# A nanobody at a tryptophan-centred site on a pyrophosphokinase

A tryptophan on a helix, with aliphatic side chains and arginines around it, was the landmark of this site. The target was 2-amino-4-hydroxy-6-hydroxymethyldihydropteridine pyrophosphokinase, a folate-pathway enzyme from Gammaproteobacteria, and the binder was a 116-residue nanobody. All structures and binding effects described here were computed, not measured.

Target sequence: MNHAWLGIGSNVDPERNVRYAIDALRTAFPVIELSPLYRSRAVGFEGADFINLVAGVQTAMTPLELRTWLRNLEDNQGRDRGSPKFSNRVIDVDILLYDDTIMNHPDLVLPRPEILRFAHVLRPLADLSPDLAYPGDGRTIAELREWIALDESGLRPIDPGFLAWD

Starting nanobody: QVQLVESGGGLVRTGGSLRLSCAASGSGVSILIVKWYRQAPGLQREWIATIVDGEIVNYASSVEGRFTGSRENEETVYLYLNNLEPEDTAVYYCEVLLRGQKEAYWGQGTQVTVSS

In silico complex, binder last:
């Protein structure tokens, strides 16, 4: 069993679409943890606010098998892969980290570069796994968050009650 | 053994541009993150920008997005200063995190002087 961290985001009916994705993840990955959830502004375009979180899962899938599985999840929720980058997203579920793996594959780069660039990724990851070592570095996620000091002022914690909709 | 050197400062007129360099030397070094600071005469050192993967990911309001970053290679990162004003006159410093090392490294600074 390996440990993967997944970045989850939606800005189209985000409570419903995040809940649906998390239900699918809970079915597929019985060992799962969720970070606090955040509302954030869309980056790089005008659009509705996102809901963002990080999930930690245990999996027997390889990194590339997991990437394929997550892509199928996104497609089943009606993601349009022909849309411009940084556009409205029904659901994104991305691999952020997979154990201490460093990978530079055309389909998957680990650690995901966005971790250290965007507060809506780094903050929930740090909430979930503050003591996790960043692969290839001697610092933890919490230490890197403190040092980089990304602007978190646009992040608002939200009540996860919608995840218990049923 | 790691040496960190800023360069590219100089004298420029108002409205001009400069490219500052932050270069790490040493066997097998690779830059992870760069912070840029400046210190004007008689003032405290001011953080101005943080660069990850050659892009500015956060900046101080005092520079108002006039600066951009790039990565030359694993050892060298640039800061482009555009539309310079006299109040941008300062010694500019970089502070660097290297991959696989916990300590941050500082350079000696490079002088930028903007004339009217």
């Amino acid at each position: 069993m390996n440990h993967a961290w997944l970045g989850i985001g939606s800005n189209v009916d985000p409570e419903r679409n995040v809940r649906y994705a998390i239900d699918a993840l809970r079915t597929a990955f019985p060992v799962i943890e969720l970070s606090p959830l955040y509302r954030s502004r869309a980056v790089g375009f005008e659009g509705a606010d996102f809901i963002n979180l990080v999930a930690g899962v245990q999996t027997a899938m390889t990194p590339l098998e997991l990437r394929t599985w997550l892509r199928n999840l996104e497609d089943n929720q009606g993601r349009d892969r022909g849309s411009p980058k940084f556009s409205n997203r029904v659901i994104d579920v991305d691999i952020l980290l997979y154990d201490d793996t460093i990978m530079n594959h055309p389909d998957l780069v680990l650690p995901r570069p966005e971790i250290l660039r965007f507060a809506h990724v780094l903050r929930p990851l740090a909430d979930l796994s503050p003591d996790l070592a960043y692969p290839g570095d001697g610092r933890t996620i919490a230490e890197l968050r403190e040092w980089i000091a990304l602007d978190e002022s646009g992040l608002r914690p939200i009540d996860p009650g919608f995840l218990a909709w049923d | 053994q790691v040496q960190l050197v800023e360069s590219g400062g100089g004298l420029v007129r108002t409205g001009g541009s400069l490219r500052l360099s932050c270069a790490a030397s040493g066997s097998g070094v690779s830059i992870l993150i760069v912070k840029w600071y400046r210190q004007a005469p008689g003032l405290q050192r001011e953080w101005i920008a943080t660069i990850v993967d050659g892009e500015i990911v956060n900046y101080a309001s005092s520079v108002e997005g006039r600066f951009t970053g790039s990565r030359e290679n694993e050892e060298t990162v640039y800061l482009y200063l555009n539309n310079l004003e006299p109040e941008d006159t300062a010694v500019y410093y970089c502070e660097v995190l290297l991959r696989g090392q916990k300590e941050a490294y500082w350079g000696q600074g490079t002088q930028v002087t903007v004339s009217s």

Numbering runs sequentially along each chain and follows no antibody scheme. In the starting model, target W147 was surrounded by binder I33 and K35 from CDR1 and E95 and L97 from CDR3. CDR2 met target R117, A149 and L150, while CDR3 ran along the target loop containing G136. Each variant was built on the best design so far, the baseline, and compared with it.

## Around target W147 and I148

The I33Q+N58E+R99H variant was predicted to bind far worse and was dropped. Binder I33 had rested against target W147 and I148, N58 had hydrogen-bonded to the backbone of target A149, and R99 had grazed target G136 and D137. The variant could not be placed reliably. Glutamine may have weakened a nonpolar contact, and glutamate cannot donate a hydrogen bond as asparagine can, but the effects were not separated.

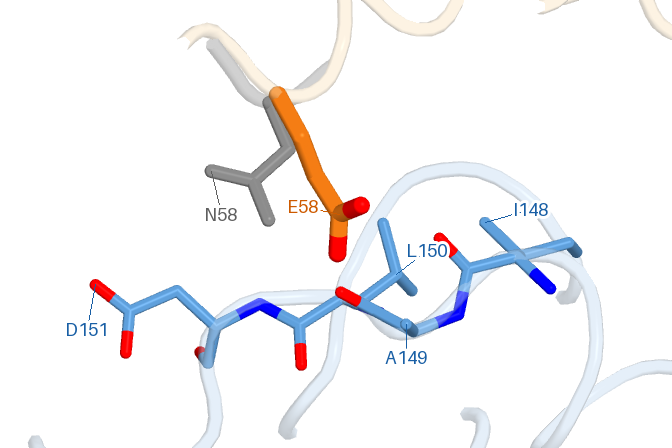
N58E, laid onto the earlier design's pose near target A149 and D151, with the old side chain gray, the new one orange and target residues blue. Only one of the repeated predictions is pictured each time, with dashes for its possible hydrogen bonds; a bond that most other predictions lack is treated as absent in the text.

Modelled next was L97D, which appeared to impair binding severely. In CDR3, the leucine had lain against target R139 and W147; with aspartate, no dependable complex emerged. Although a nearby arginine might seem to invite an acid, the position probably needed nonpolar surface against the indole ring.

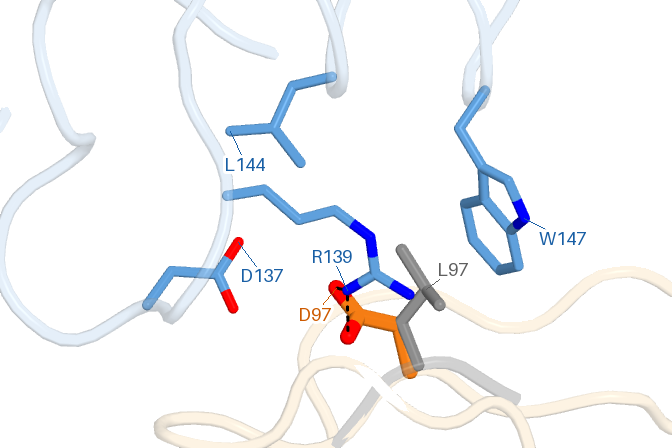
L97D beside target R139 and W147.

For L32K+I33L+E55D, the prediction was much weaker binding. Binder L32 had brushed target L116, D137 and L144, I33 had contacted target W147 and I148, and E55 had only just reached target R117. No credible arrangement remained to inspect. A lysine charge near the target's leucines was one possible cost, though no single change could be blamed.

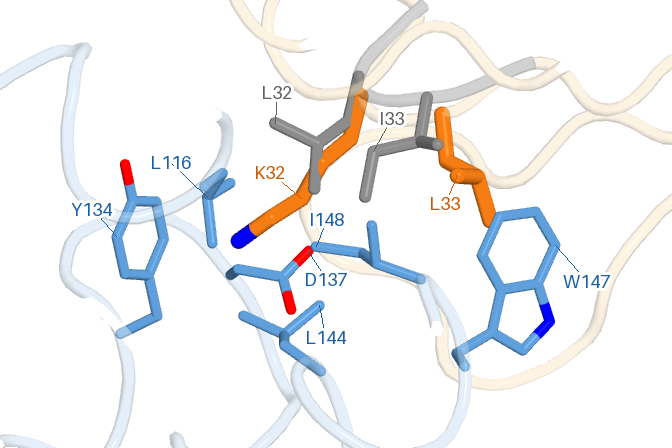
I33L and L32K, laid onto the earlier design's pose near target L116, L144, W147 and I148.

The T50F variant was discarded, with a large predicted loss of binding. This CDR2 threonine had made glancing contact with target I148, and its replacement left the binding geometry unresolved. The space beside I148 was probably too small for a phenyl ring.

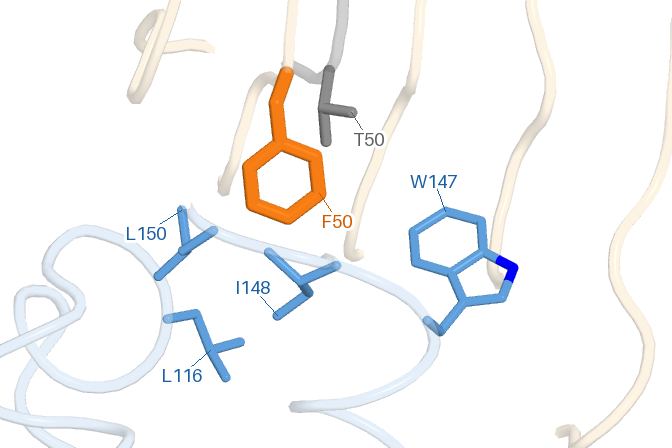
T50F near target W147, I148 and L150.

## The target loop and the neighbouring leucines

When N58A+L98D+K102I was modelled, binding appeared to suffer greatly. Alanine removed the amide that had bonded to the backbone of target A149. In CDR3, L98 had skimmed target D137, and K102 had leaned on target G138. With no trustworthy placement for the variant, the missing hydrogen bond and repulsion between aspartates were only candidate explanations.

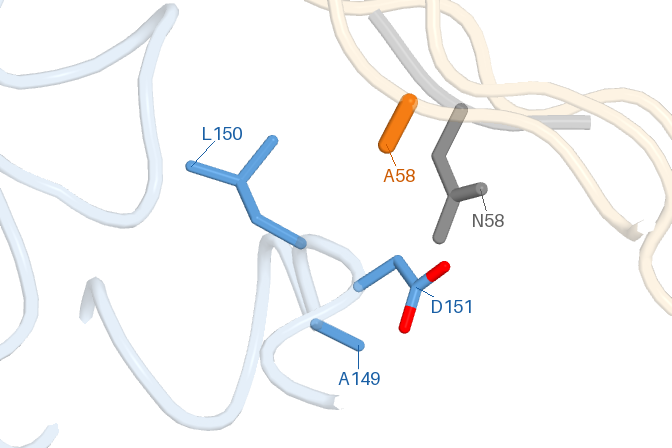
N58A beside target A149, L150 and D151.

For R99W, the prediction was stronger binding, and this became the baseline. Where arginine had scarcely met target G136 and D137, tryptophan settled against both and reached target Y134. Binder L32 also gained packing against target L116. A broad, rigid ring probably covered this loop better than a flexible charged chain, even with an aspartate nearby.

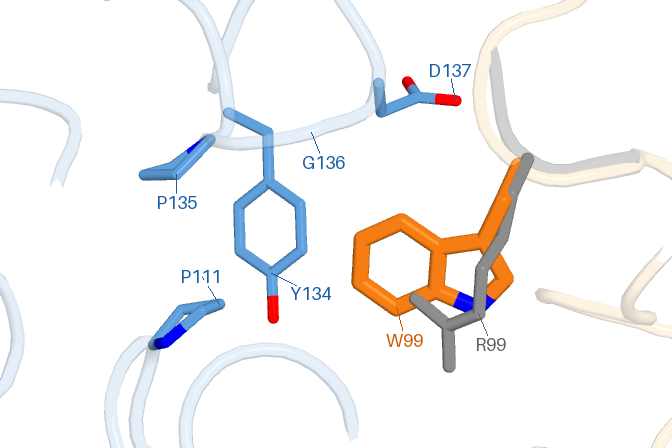
R99W beside target Y134, G136 and D137.

The L32F variant was kept, since it was predicted to bind better still. The CDR1 leucine had packed only against target L116, whereas phenylalanine also engaged Y134, D137 and L144. The larger ring seemed to fill a mostly hydrophobic space next to binder W99. The baseline now carried L32F+R99W.

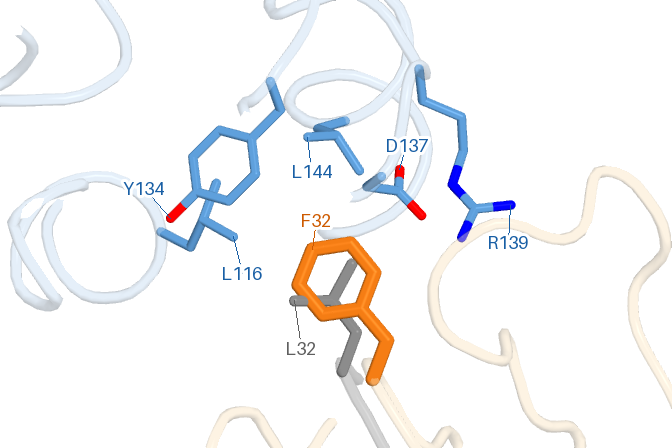
L32F among target L116, Y134, D137 and L144.

Modelling V52L+L97W+W99N suggested a steep fall in binding. Binder V52 had contacted target I148, L97 had met target R139 and W147, and W99 had covered the target loop around G136. The variant found no convincing fit. Enlarging the aliphatic residues may have crowded the interface, while asparagine gave up the aromatic surface that had helped at 99.

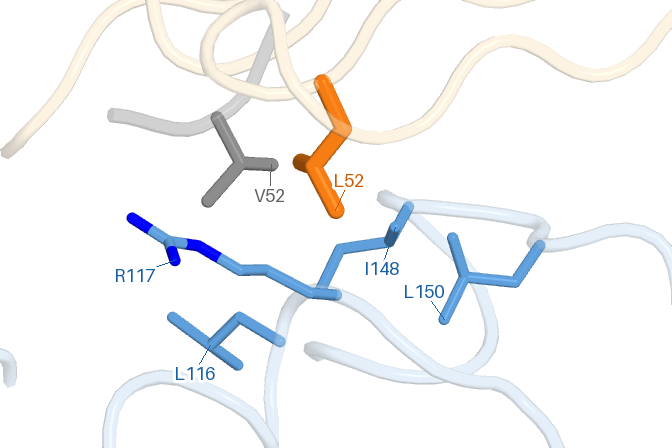
V52L near target L116, R117 and I148.

## The hydrophobic centre and the flanking arginines

For S30R+I33L+Q101I, the computed result was better binding, and all three changes entered the baseline. The contacts did not explain the gain. Binder position 30 had no persistent target partner before or after, L33 met target W147 and I148 as isoleucine had, and position 101 kept its backbone hydrogen bond to target R139. No change could take individual credit, but I33L, earlier part of a losing combination, was evidently acceptable in this setting.

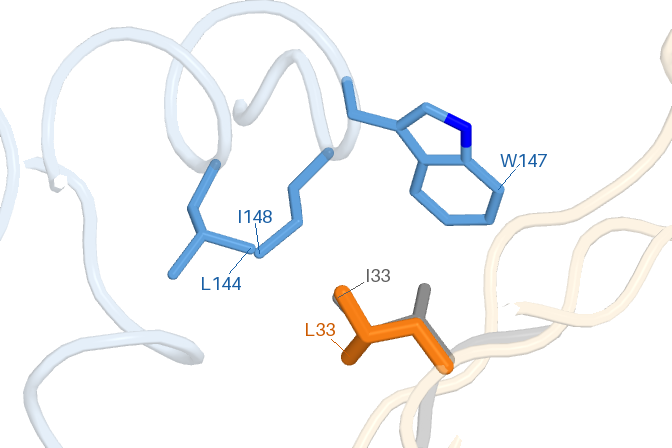
I33L beside target L144, W147 and I148.

The E55D+L97Q+G100D variant was rejected, its predicted binding far poorer. Binder D55 formed a salt bridge with target R117, Q97 hydrogen-bonded to target R139 while still touching W147, and D100 kept a backbone bond to target D137 and added packing there. Binder L33 and K102 also gained contact with R139. However, binder L33 lost target I148, V52 lost target R117, and E95 lost target W147. The new polar contacts, which carry a cost in shed water, apparently did not repay the disturbed packing.

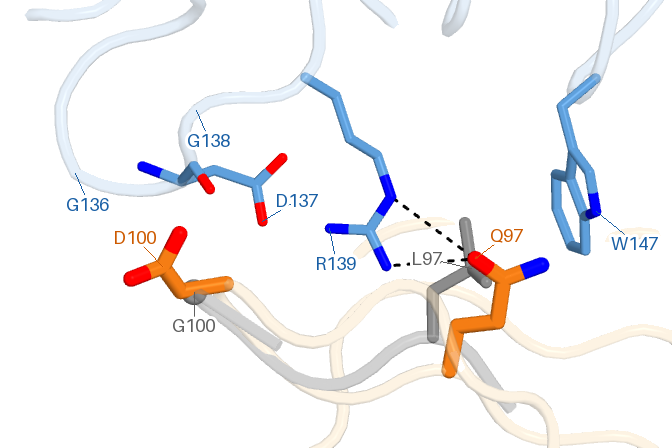
G100D and L97Q near target D137, R139 and W147.

Modelled alone, E55D appeared to leave binding about the same, and it was not carried forward. The CDR2 glutamate had lacked a stable partner, while aspartate paired with target R117. An exposed salt bridge often yields little because water already solvates both charges. This result pointed to L97Q, G100D or both as the likely source of the preceding loss.

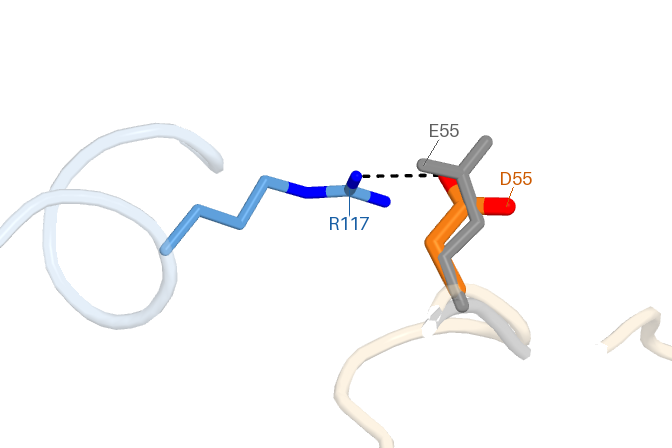
E55D with target R117.

For E55Y+L97Y+I101F, the prediction was sharply reduced binding. Binder E55 had made no lasting contact, L97 had lain against target R139 and W147, and I101 had bonded to R139 through its backbone. With aromatic rings at these positions, no reliable complex was obtained. Crowding around R139 was plausible but could not be seen directly.

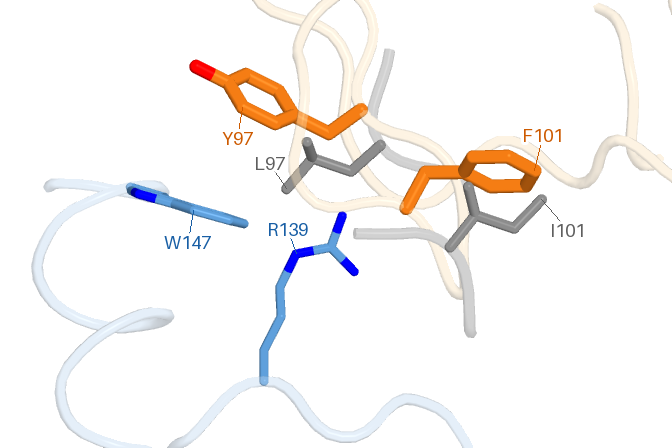
L97Y and I101F beside target R139 and W147.

The T50V+E55D+W99S variant was set aside, as it was predicted to bind worse. Binder V50 added target W147 to its contact with I148, D55 again paired with target R117, and new hydrogen bonds involving backbone appeared at binder V52, N58 and K102. Serine, however, only grazed target G136, where tryptophan had also covered Y134 and D137. Binder F32 lost target L144, V52 lost target I148, and G100 lost its bond to target D137. Given the earlier gain from R99W, removal of the ring was the likeliest cause.

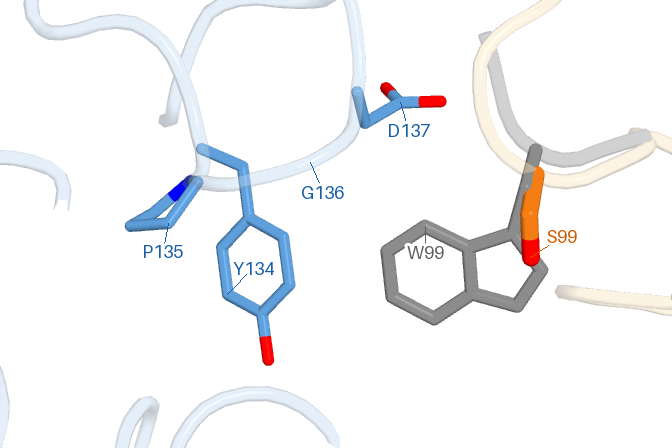
W99S beside target Y134, G136 and D137.

The model of V34L+T50V+L97Y indicated impaired binding. Binder position 34 stayed at the fringe of target W147, V50 touched W147 and I148, and Y97 retained leucine's partners, target R139 and W147. Elsewhere, binder E55 gained contact with target R117 as V52 lost it, while F32 and L33 parted from target L144 and I148, respectively. The nanobody may have shifted to accommodate the added bulk.

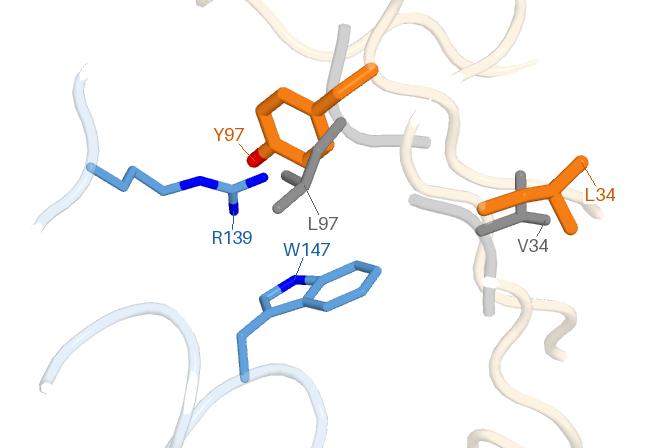
L97Y and V34L near target R139 and W147.

For L97Y alone, the computed result was far weaker binding. Leucine's packing against target R139 and W147 gave way to no well-defined arrangement, so the companion changes in the previous variant may have cushioned the tyrosine. Together with L97D, this suggested that both size and nonpolar character mattered at binder position 97.

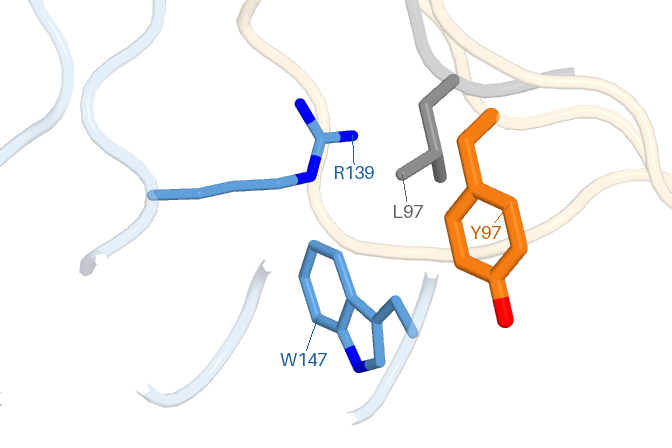
L97Y with target R139 and W147.

The L33F variant was dropped on a large predicted loss of binding. Phenylalanine kept the CDR1 contacts with target W147 and I148 and extended to L116 and L144. Yet binder T50 lost I148, and V52 lost both I148 and target R117. The ring seemed to gain its own contacts by displacing CDR2, unlike the same substitution at neighbouring position 32.

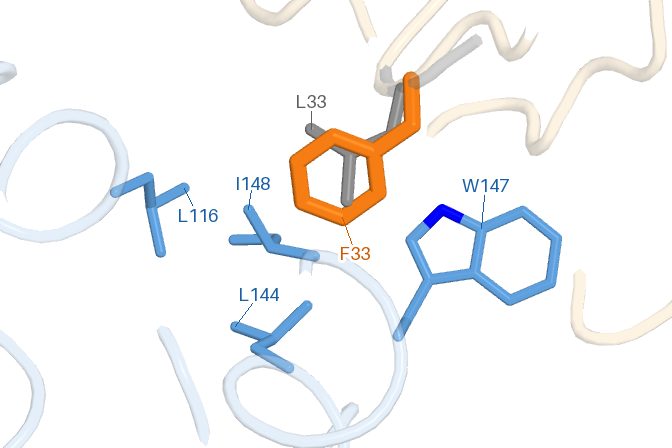
L33F among target L116, L144, W147 and I148.

When L33R+V52I+K102D was modelled, binding appeared badly impaired. In the baseline, binder L33 had met target W147 and I148, V52 had nestled against target L116, R117 and I148, and K102 had formed a salt bridge with target E143. The variant's placement was too uncertain to interpret. Burying arginine in the hydrophobic centre and facing E143 with another acid were both plausible penalties.

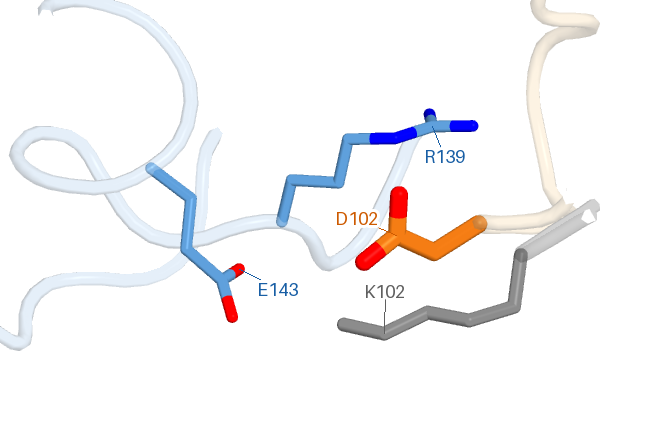
K102D, laid onto the earlier design's pose near target R139 and E143.

## The interface as a whole

The best design carried S30R+L32F+I33L+R99W+Q101I. It was predicted to bind far better than the starting nanobody, with a confidently modelled interface.

Final nanobody: QVQLVESGGGLVRTGGSLRLSCAASGSGVRIFLVKWYRQAPGLQREWIATIVDGEIVNYASSVEGRFTGSRENEETVYLYLNNLEPEDTAVYYCEVLLWGIKEAYWGQGTQVTVSS

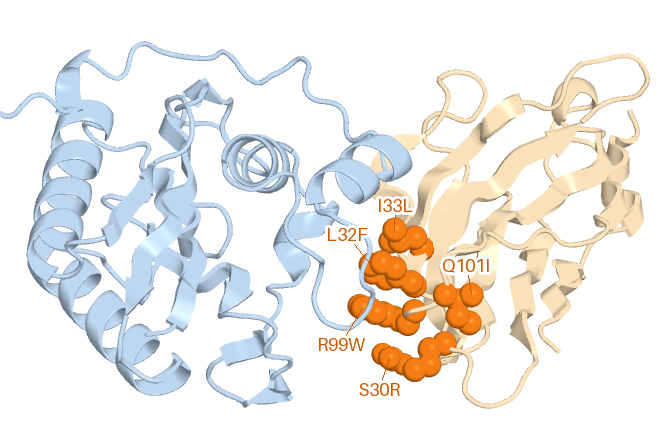
The whole final complex, with the target pale blue, the binder pale orange and side chains that differ from the start as orange spheres.

The predictions favored medium-sized aliphatic side chains against target W147: leucine or isoleucine at binder position 33, and leucine at 97. Aromatic rings paid off to one side of that centre, with binder F32 against target L116, Y134 and L144, and W99 over the target loop from Y134 to D137.

The favored design also retained compact T50, V52 and V57 against the target surface formed by L116, R117, I148 and L150. Binder K35 and E95 flanked W147, K35 and N58 bonded to the target backbone, the backbone at 100 and 101 held target D137 and R139, and K102 paired with target E143. Most of these supporting residues were never varied alone, so their individual worth remained uncertain.

The predictions disfavored rings at binder positions 33, 50 and 97, an acid at 97, and combinations that put polar side chains at 33 or 97 or shrank W99. An added salt bridge to target R117 brought no computed benefit, and extra contacts did not help when the existing packing was lost in exchange.